# Reading a nanobody interface, one change at a time

The target is a DUF3775 domain-containing protein from Rhodobacterales, possibly a single domain of it, and the binder is a nanobody of 121 residues. All structures and binding outcomes here come from computation, not experiment.

Target sequence: MLAISSDKIAEVIILARELDRAENELDGFVNQLTGEEQIALVAVFWIGRGSFDASELAEAQQTAAREATTPTASYLKGSPHLADHLESGMEALGLNPTDAEEDLL

Starting nanobody: QVQLVESGGGLVQAGGSLRLSCAASGFHLSDYVMHWYRQAPGKEREWVAAISVSGGSTHYADSVKGRFTISRDNAKNTVYLQMNSLKPEDTAVYYCNVIPRVSPYYDGDYWGQGTQVTVSS

Residues are numbered sequentially along each chain, without an antibody numbering scheme. Target residues are always labelled as such; all others belong to the nanobody.

The starting design sits over a target loop running from Gly50 through Asp53, and over the neighbouring helices. In CDR1, Val33 rests on that loop and His35 hydrogen-bonds to the backbone of target Arg49. In CDR2, Ser52, Ser54 and Ser57 hydrogen-bond to target Asp53. CDR3 sends Arg101 toward target Glu56 and Glu59, while Pro104 and Tyr105 settle around target Trp46.

The framework also takes part: Tyr37 meets target His81, Trp47 meets target Asp84 and His85, and Lys65 pairs with target Glu91. Each candidate is built on, and compared with, the current lead, which begins as this design.

## G56L/V102S

Gly56 in CDR2 has no lasting target contact, and Val102 in CDR3 only grazes target Glu67. Together, the changes are expected to enhance affinity, and this candidate becomes the current lead.

Leu56 stays clear of the target, Ser102 remains marginal, and Pro104 loses a backbone hydrogen bond to target Tyr75. The contacts do not explain the gain, and neither change can be credited alone.

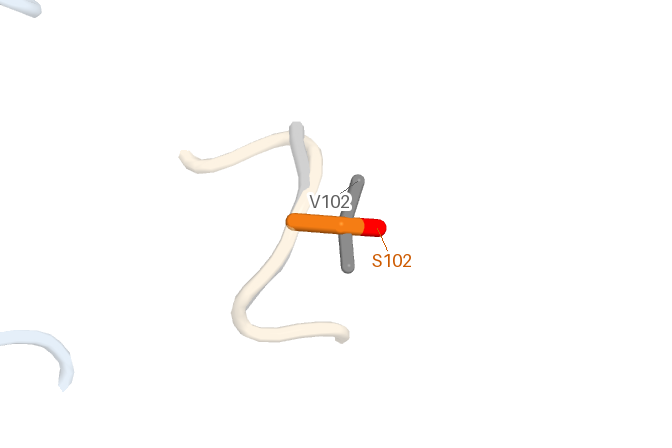
V102S, with no target residue near enough to draw; close-ups show old side chains in gray, new ones in orange and target residues in blue. Each close-up shows one of several predicted models, with close polar atoms joined by dashes; the text counts only contacts that most of the models share.

## H35L

His35 in CDR1 lies against target Arg49 and hydrogen-bonds to its backbone. Leucine here is predicted to stabilize the complex and is carried forward.

Leu35 gives up the hydrogen bond and only brushes target Arg49 and His85. A compact, nonpolar side chain may suit this space better, since burying a polar group can cost more than its hydrogen bond repays.

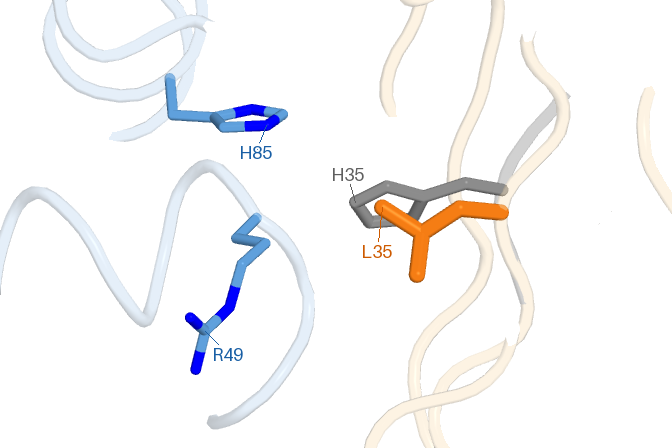
H35L beside target Arg49 and His85.

## G55R/S103G

Neither Gly55 in CDR2 nor Ser103 in CDR3 makes steady contact with the target. The pair is predicted to impair binding and is dropped.

The new residues make no steady contact either. Removing one glycine and adding another could alter loop shape or flexibility, but the contacts offer no explanation.

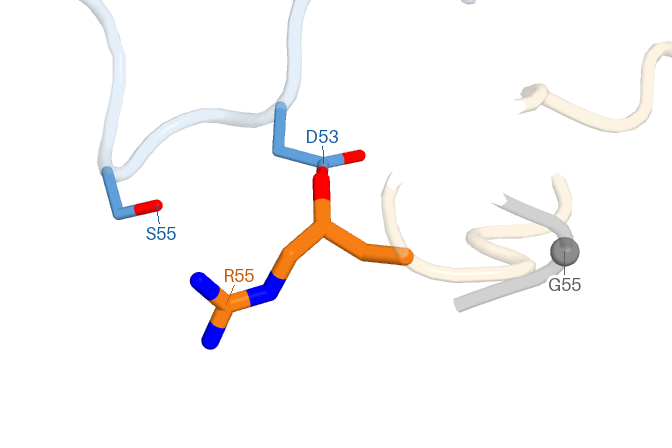
G55R near target Asp53 and Ser55, with the old binder laid onto the new pose.

## P104T

Pro104 in CDR3 nestles against target Trp46, Phe52 and Thr63, and its backbone hydrogen-bonds to target Arg49. Threonine is expected to reduce affinity, so proline stays.

Thr104 keeps most of these contacts but loses target Thr63. Asp107 gains a salt bridge to target Arg49 and contact with target Pro80, apparently without compensating. Proline's rigid ring probably both fills the site and steadies the loop.

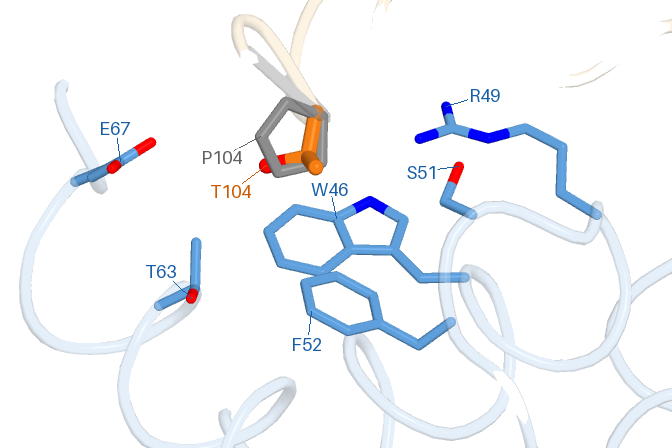
P104T among target Trp46, Arg49, Ser51, Phe52, Thr63 and Glu67.

## V33Y/R101N

Val33 rests on target Gly50 and Ser51. Arg101 lies against target Phe52 and forms salt bridges with target Glu56 and Glu59. This combination is predicted to destabilize the complex, and the lead is unchanged.

Tyr33 adds a hydrogen bond to target Arg49, and Asn101 bonds to the backbone of target Ser51. However, the salt bridges vanish, His59 loses its bond to target Ser88, and Ile99 leaves target Arg49. Lost charge pairing and added bulk are both plausible causes.

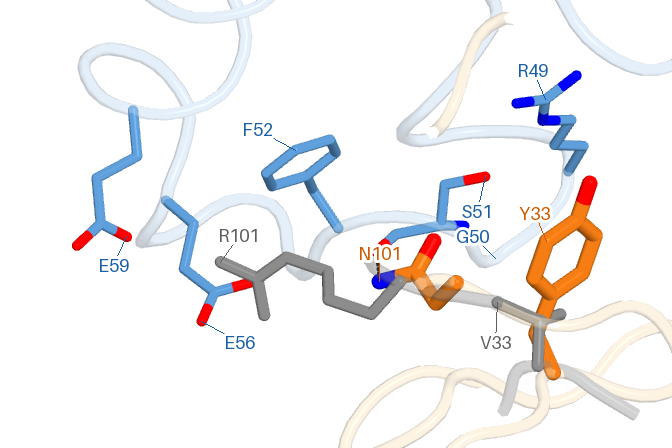
V33Y/R101N with target Arg49, Gly50, Ser51, Phe52, Glu56 and Glu59.

## L35F/S54P

Leu35 lightly touches target Arg49 and His85, while Ser54 hydrogen-bonds to target Asp53. The model predicts sharply impaired binding, and the candidate is discarded.

No reliable bound arrangement emerges, so new contacts cannot be read. Proline lacks serine's hydrogen-bond donors and phenylalanine needs more room than leucine; either could matter.

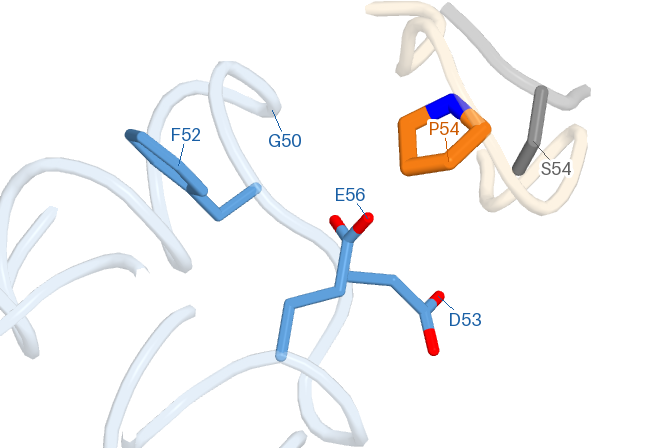
S54P near target Gly50, Phe52, Asp53 and Glu56.

## Y105S

Tyr105 in CDR3 fills a patch formed by target Val42, Trp46, Ala64, Glu67, Ala68 and Tyr75, and hydrogen-bonds to the backbone of target Ala64. Serine is expected to reduce affinity and is not kept.

Ser105 offers only a hydrogen bond to target Glu67. That is probably a poor trade for a ring covering a largely nonpolar surface.

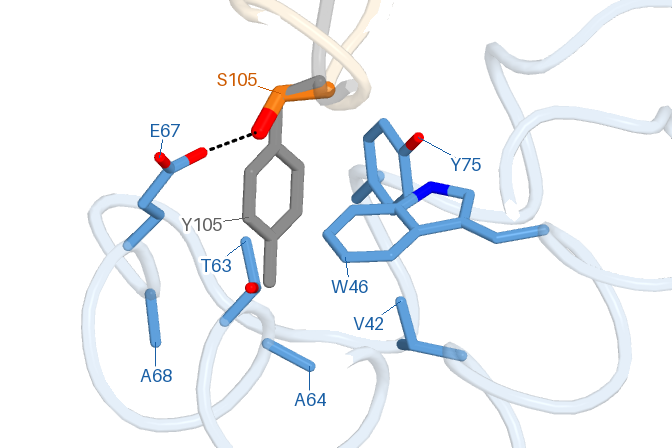
Y105S with target Val42, Trp46, Thr63, Ala64, Glu67, Ala68 and Tyr75.

## S57K

Ser57 is one of the CDR2 serines bonded to target Asp53. Lysine is predicted to destabilize the complex severely, so the lead retains serine.

The model cannot place this candidate with confidence. Although lysine complements aspartate in charge, its long chain may be unable to reproduce a short hydroxyl's close fit.

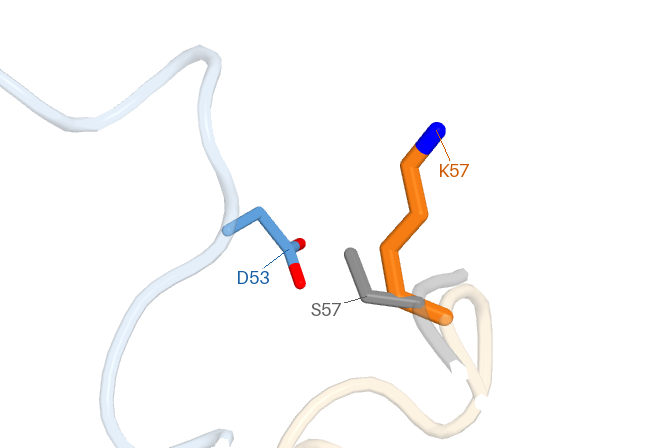
S57K beside target Asp53.

## D107N

Asp107 in CDR3 just reaches target Pro80. Its neutral counterpart is expected to leave affinity about the same, and the current lead stands.

Asn107 sits more firmly against target Pro80, but the unchanged outcome suggests that this contact and the original charge matter little overall.

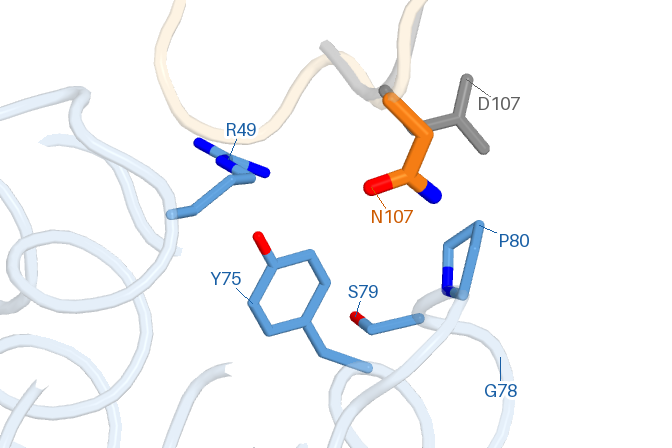
D107N with target Arg49, Tyr75, Gly78, Ser79 and Pro80.

## L35R/Y106K

Leu35 and the CDR3 residue Tyr106 both skim target Arg49, with Leu35 also near target His85. Making both positive is predicted to impair binding, and neither change is kept.

Arg35 brings like charge close to target Arg49, while Lys106 remains peripheral. Pro104 regains its bond to target Tyr75. Repulsion is a likely cause of the loss, though the two changes cannot be separated.

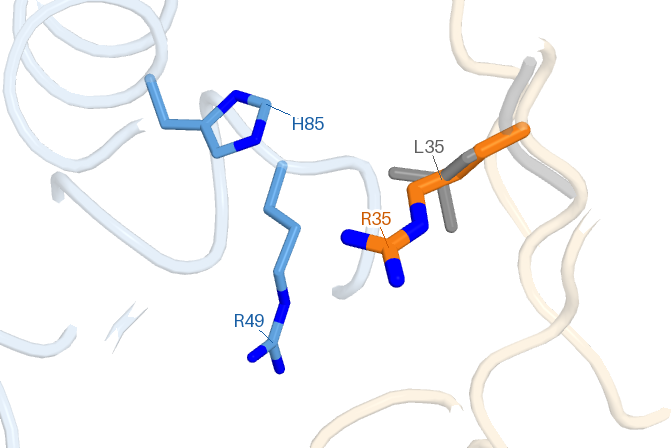
L35R beside target Arg49 and His85.

## L35F

This candidate changes only Leu35, with its light contacts to target Arg49 and His85. Phenylalanine is expected to reduce affinity greatly and is set aside.

Phe35 presses on target Arg49, and CDR3 rearranges. Despite new backbone bonds elsewhere in the loop, Pro104 loses target Trp46, Arg49 and Phe52. The larger ring seems to disturb the seating of CDR3. It could account for the L35F/S54P result by itself, leaving the effect of S54P unknown.

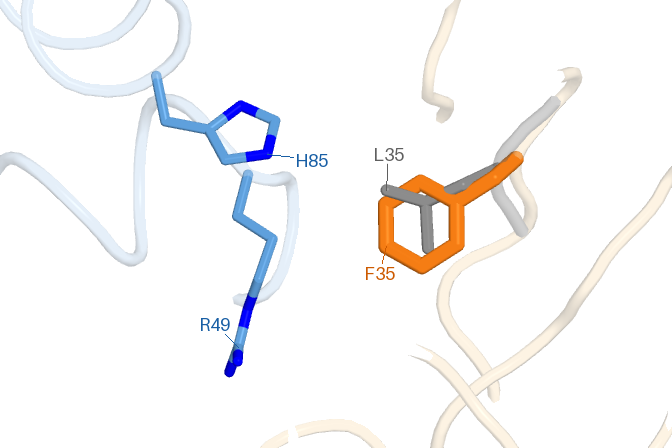
L35F beside target Arg49 and His85.

## V33A

Val33 in CDR1 sits against target Gly50 and Ser51. Trimming it to alanine is predicted to improve binding, and this candidate becomes the current lead.

Ala33 still touches target Gly50. Val53 in CDR2 now forms a backbone-to-backbone hydrogen bond with that glycine and contacts target Ser51, although His59 loses its bond to target Ser88. The smaller side chain probably lets the target loop approach CDR2 more closely.

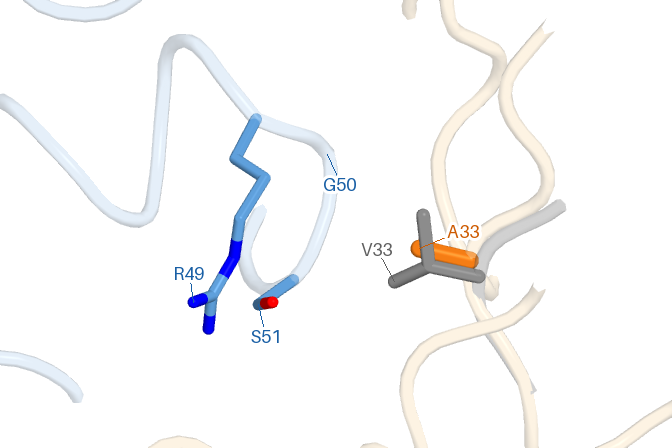
V33A with target Arg49, Gly50 and Ser51.

## A50I

Ala50 in CDR2 makes slight contact with target Gly48 and Arg49. A large drop in affinity is expected with isoleucine, so alanine remains.

Ile50 contacts target Arg49 and His85, but His59 loses its hydrogen bond to the backbone of target Ile47. Asp62 also moves away from the like charge of target Glu87. The branched side chain may wedge the surfaces apart.

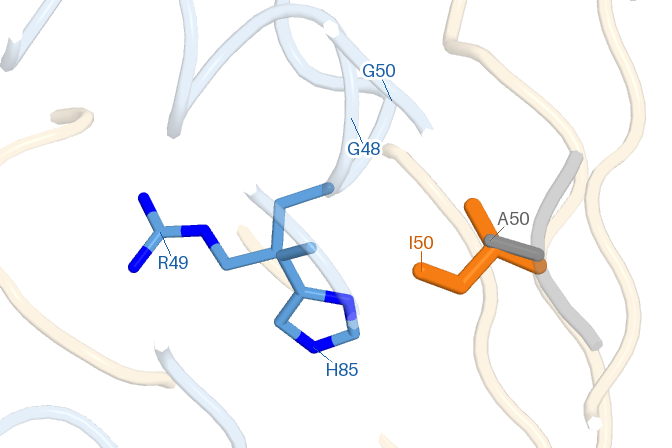
A50I among target Gly48, Arg49, Gly50 and His85.

## Y105S with Ala33

In the lead carrying Ala33, Tyr105 holds the same patch around target Trp46 and the same bond to target Ala64. Serine is again predicted to destabilize the complex and is left out.

Ser105 bonds to target Glu67 and now also touches target Tyr75. The agreement across both backgrounds suggests that a small polar residue cannot stand in for the ring.

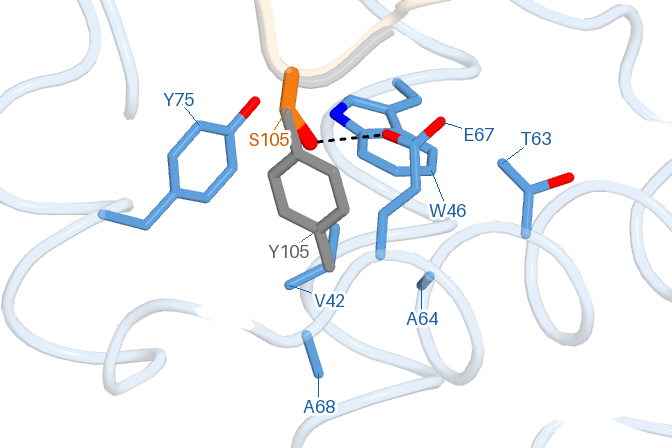
Y105S with target Val42, Trp46, Thr63, Ala64, Glu67, Ala68 and Tyr75.

## L35D/P104L

Leu35 lies at the edge of target Arg49 and His85. Pro104 contacts target Trp46, Phe52 and Thr63, with backbone bonds to target Trp46 and Arg49. The changes are predicted to impair binding substantially and are not adopted.

Asp35 finds no steady partner, even with an arginine nearby. Leu104 shifts toward target Glu67, Ala68 and Tyr75, while Tyr105 loses target Val42, Trp46 and its bond to target Ala64. A displaced CDR3 and an unpaired charge may both contribute.

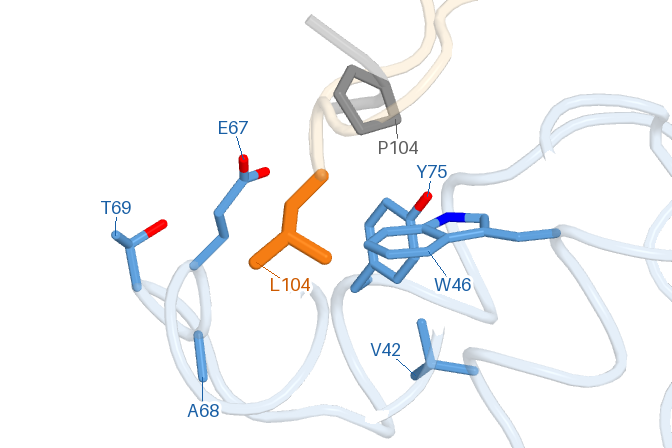
P104L with target Val42, Trp46, Glu67, Ala68, Thr69 and Tyr75, with the old binder laid onto the new pose.

## A33L/Y105W

Ala33 touches target Gly50, and Tyr105 occupies its patch beside target Trp46. Enlarging both is expected to reduce affinity markedly, so the lead stays as it is.

Trp105 covers the same target residues but lacks the bond to target Ala64. Leu33 reaches target Ser51, and Val53 loses the contacts it gained with V33A. This fits a preference for a small residue at position 33, although tryptophan may share the responsibility.

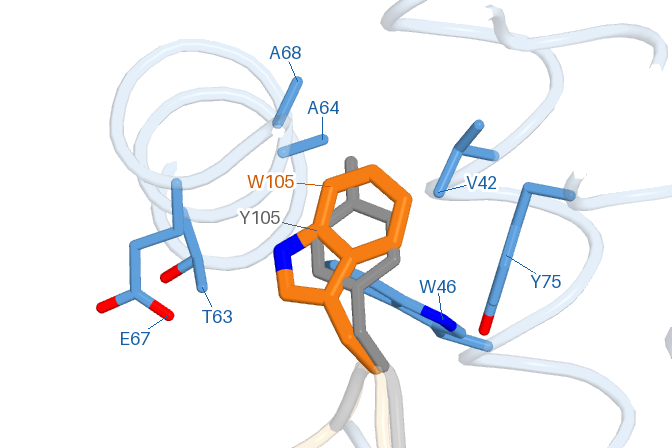
Y105W with target Val42, Trp46, Thr63, Ala64, Glu67, Ala68 and Tyr75.

## L56I/Y105N

Leu56 now grazes target Asp53, while Tyr105 spans the patch from target Val42 to target Tyr75. The pair is predicted to destabilize the complex and goes no further.

Ile56 is just as marginal, but Asn105 leaves the patch and only brushes target Thr69. CDR3 makes alternative contacts with target Ser51 and Trp46 as Pro104 slips from its site. Losing the tyrosine is the likelier cause, given the serine results.

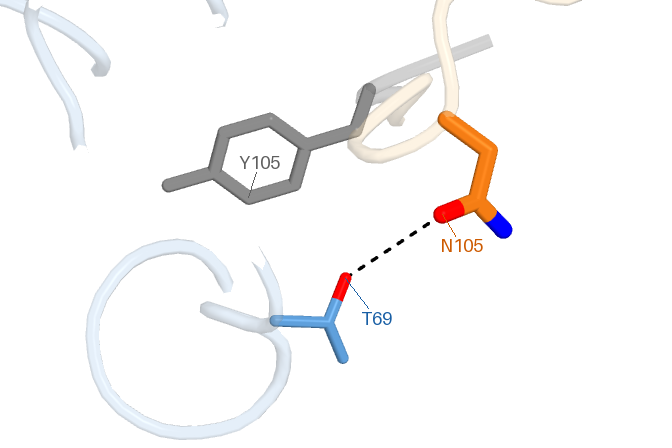
Y105N near target Thr69, with the old binder laid onto the new pose.

## S54N

Ser54 in CDR2 hydrogen-bonds to target Asp53. The model predicts that asparagine impairs binding, and serine is retained.

Asn54 bonds to the same aspartate, so the contacts leave the loss unexplained. The larger amide may simply fit less comfortably.

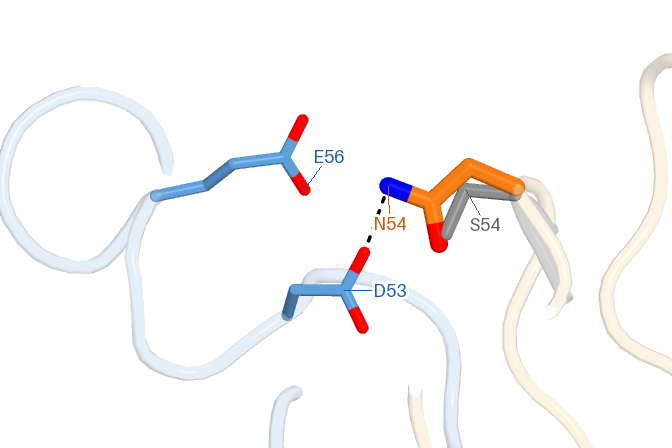
S54N near target Asp53 and Glu56.

## Y106F

Tyr106 has only a glancing contact with target Arg49. Removing its hydroxyl is predicted to make little difference to binding, and the lead is unchanged.

Phe106 makes the same slight contact, suggesting that the hydroxyl contributes little.

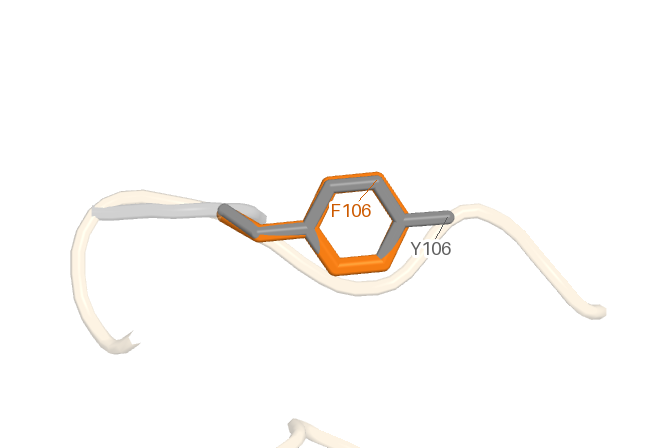
Y106F, with no target residue near enough to draw.

## The final design

The best design overall carries V33A/H35L/G56L/V102S. Its interface is modelled with confidence, and it is expected to have much higher affinity than the starting nanobody.

Final nanobody: QVQLVESGGGLVQAGGSLRLSCAASGFHLSDYAMLWYRQAPGKEREWVAAISVSGLSTHYADSVKGRFTISRDNAKNTVYLQMNSLKPEDTAVYYCNVIPRSSPYYDGDYWGQGTQVTVSS

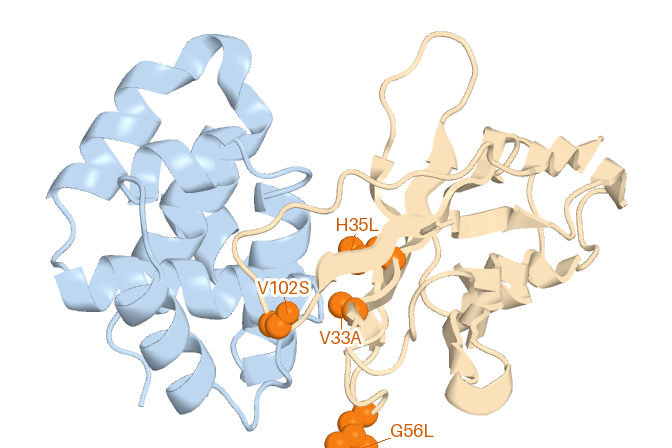
The final complex, with the target in pale blue, the nanobody in pale orange and the changed side chains as orange spheres.

## What this target wants from a binder

The predictions favor a CDR3 with rigid proline at 104, against target Trp46 and Phe52, and tyrosine at 105, covering the adjoining patch and bonding to the backbone of target Ala64. They also favor short serines around target Asp53, with direct support at positions 54 and 57. Arg101 complements target Glu56 and Glu59, though it is never changed alone. Tyr37, Trp47, His59 and Lys65 extend the interface, but their preferences remain untested.

Near target Arg49 and Gly50, the predictions favor modest, nonpolar side chains: alanine at 33 and 50, and leucine at 35. Leu56 and Ser102 are favored as a pair for unclear reasons, while positions 106 and 107 tolerate the conservative changes tried.

The changes to avoid are added bulk at 33, 35 or 50, a long side chain among the serines, and a small polar residue at 105. Charge at 35 also looks unpromising, though it appears only alongside other changes. On this target, an extra contact is a poor bargain when it unseats a neighbouring loop.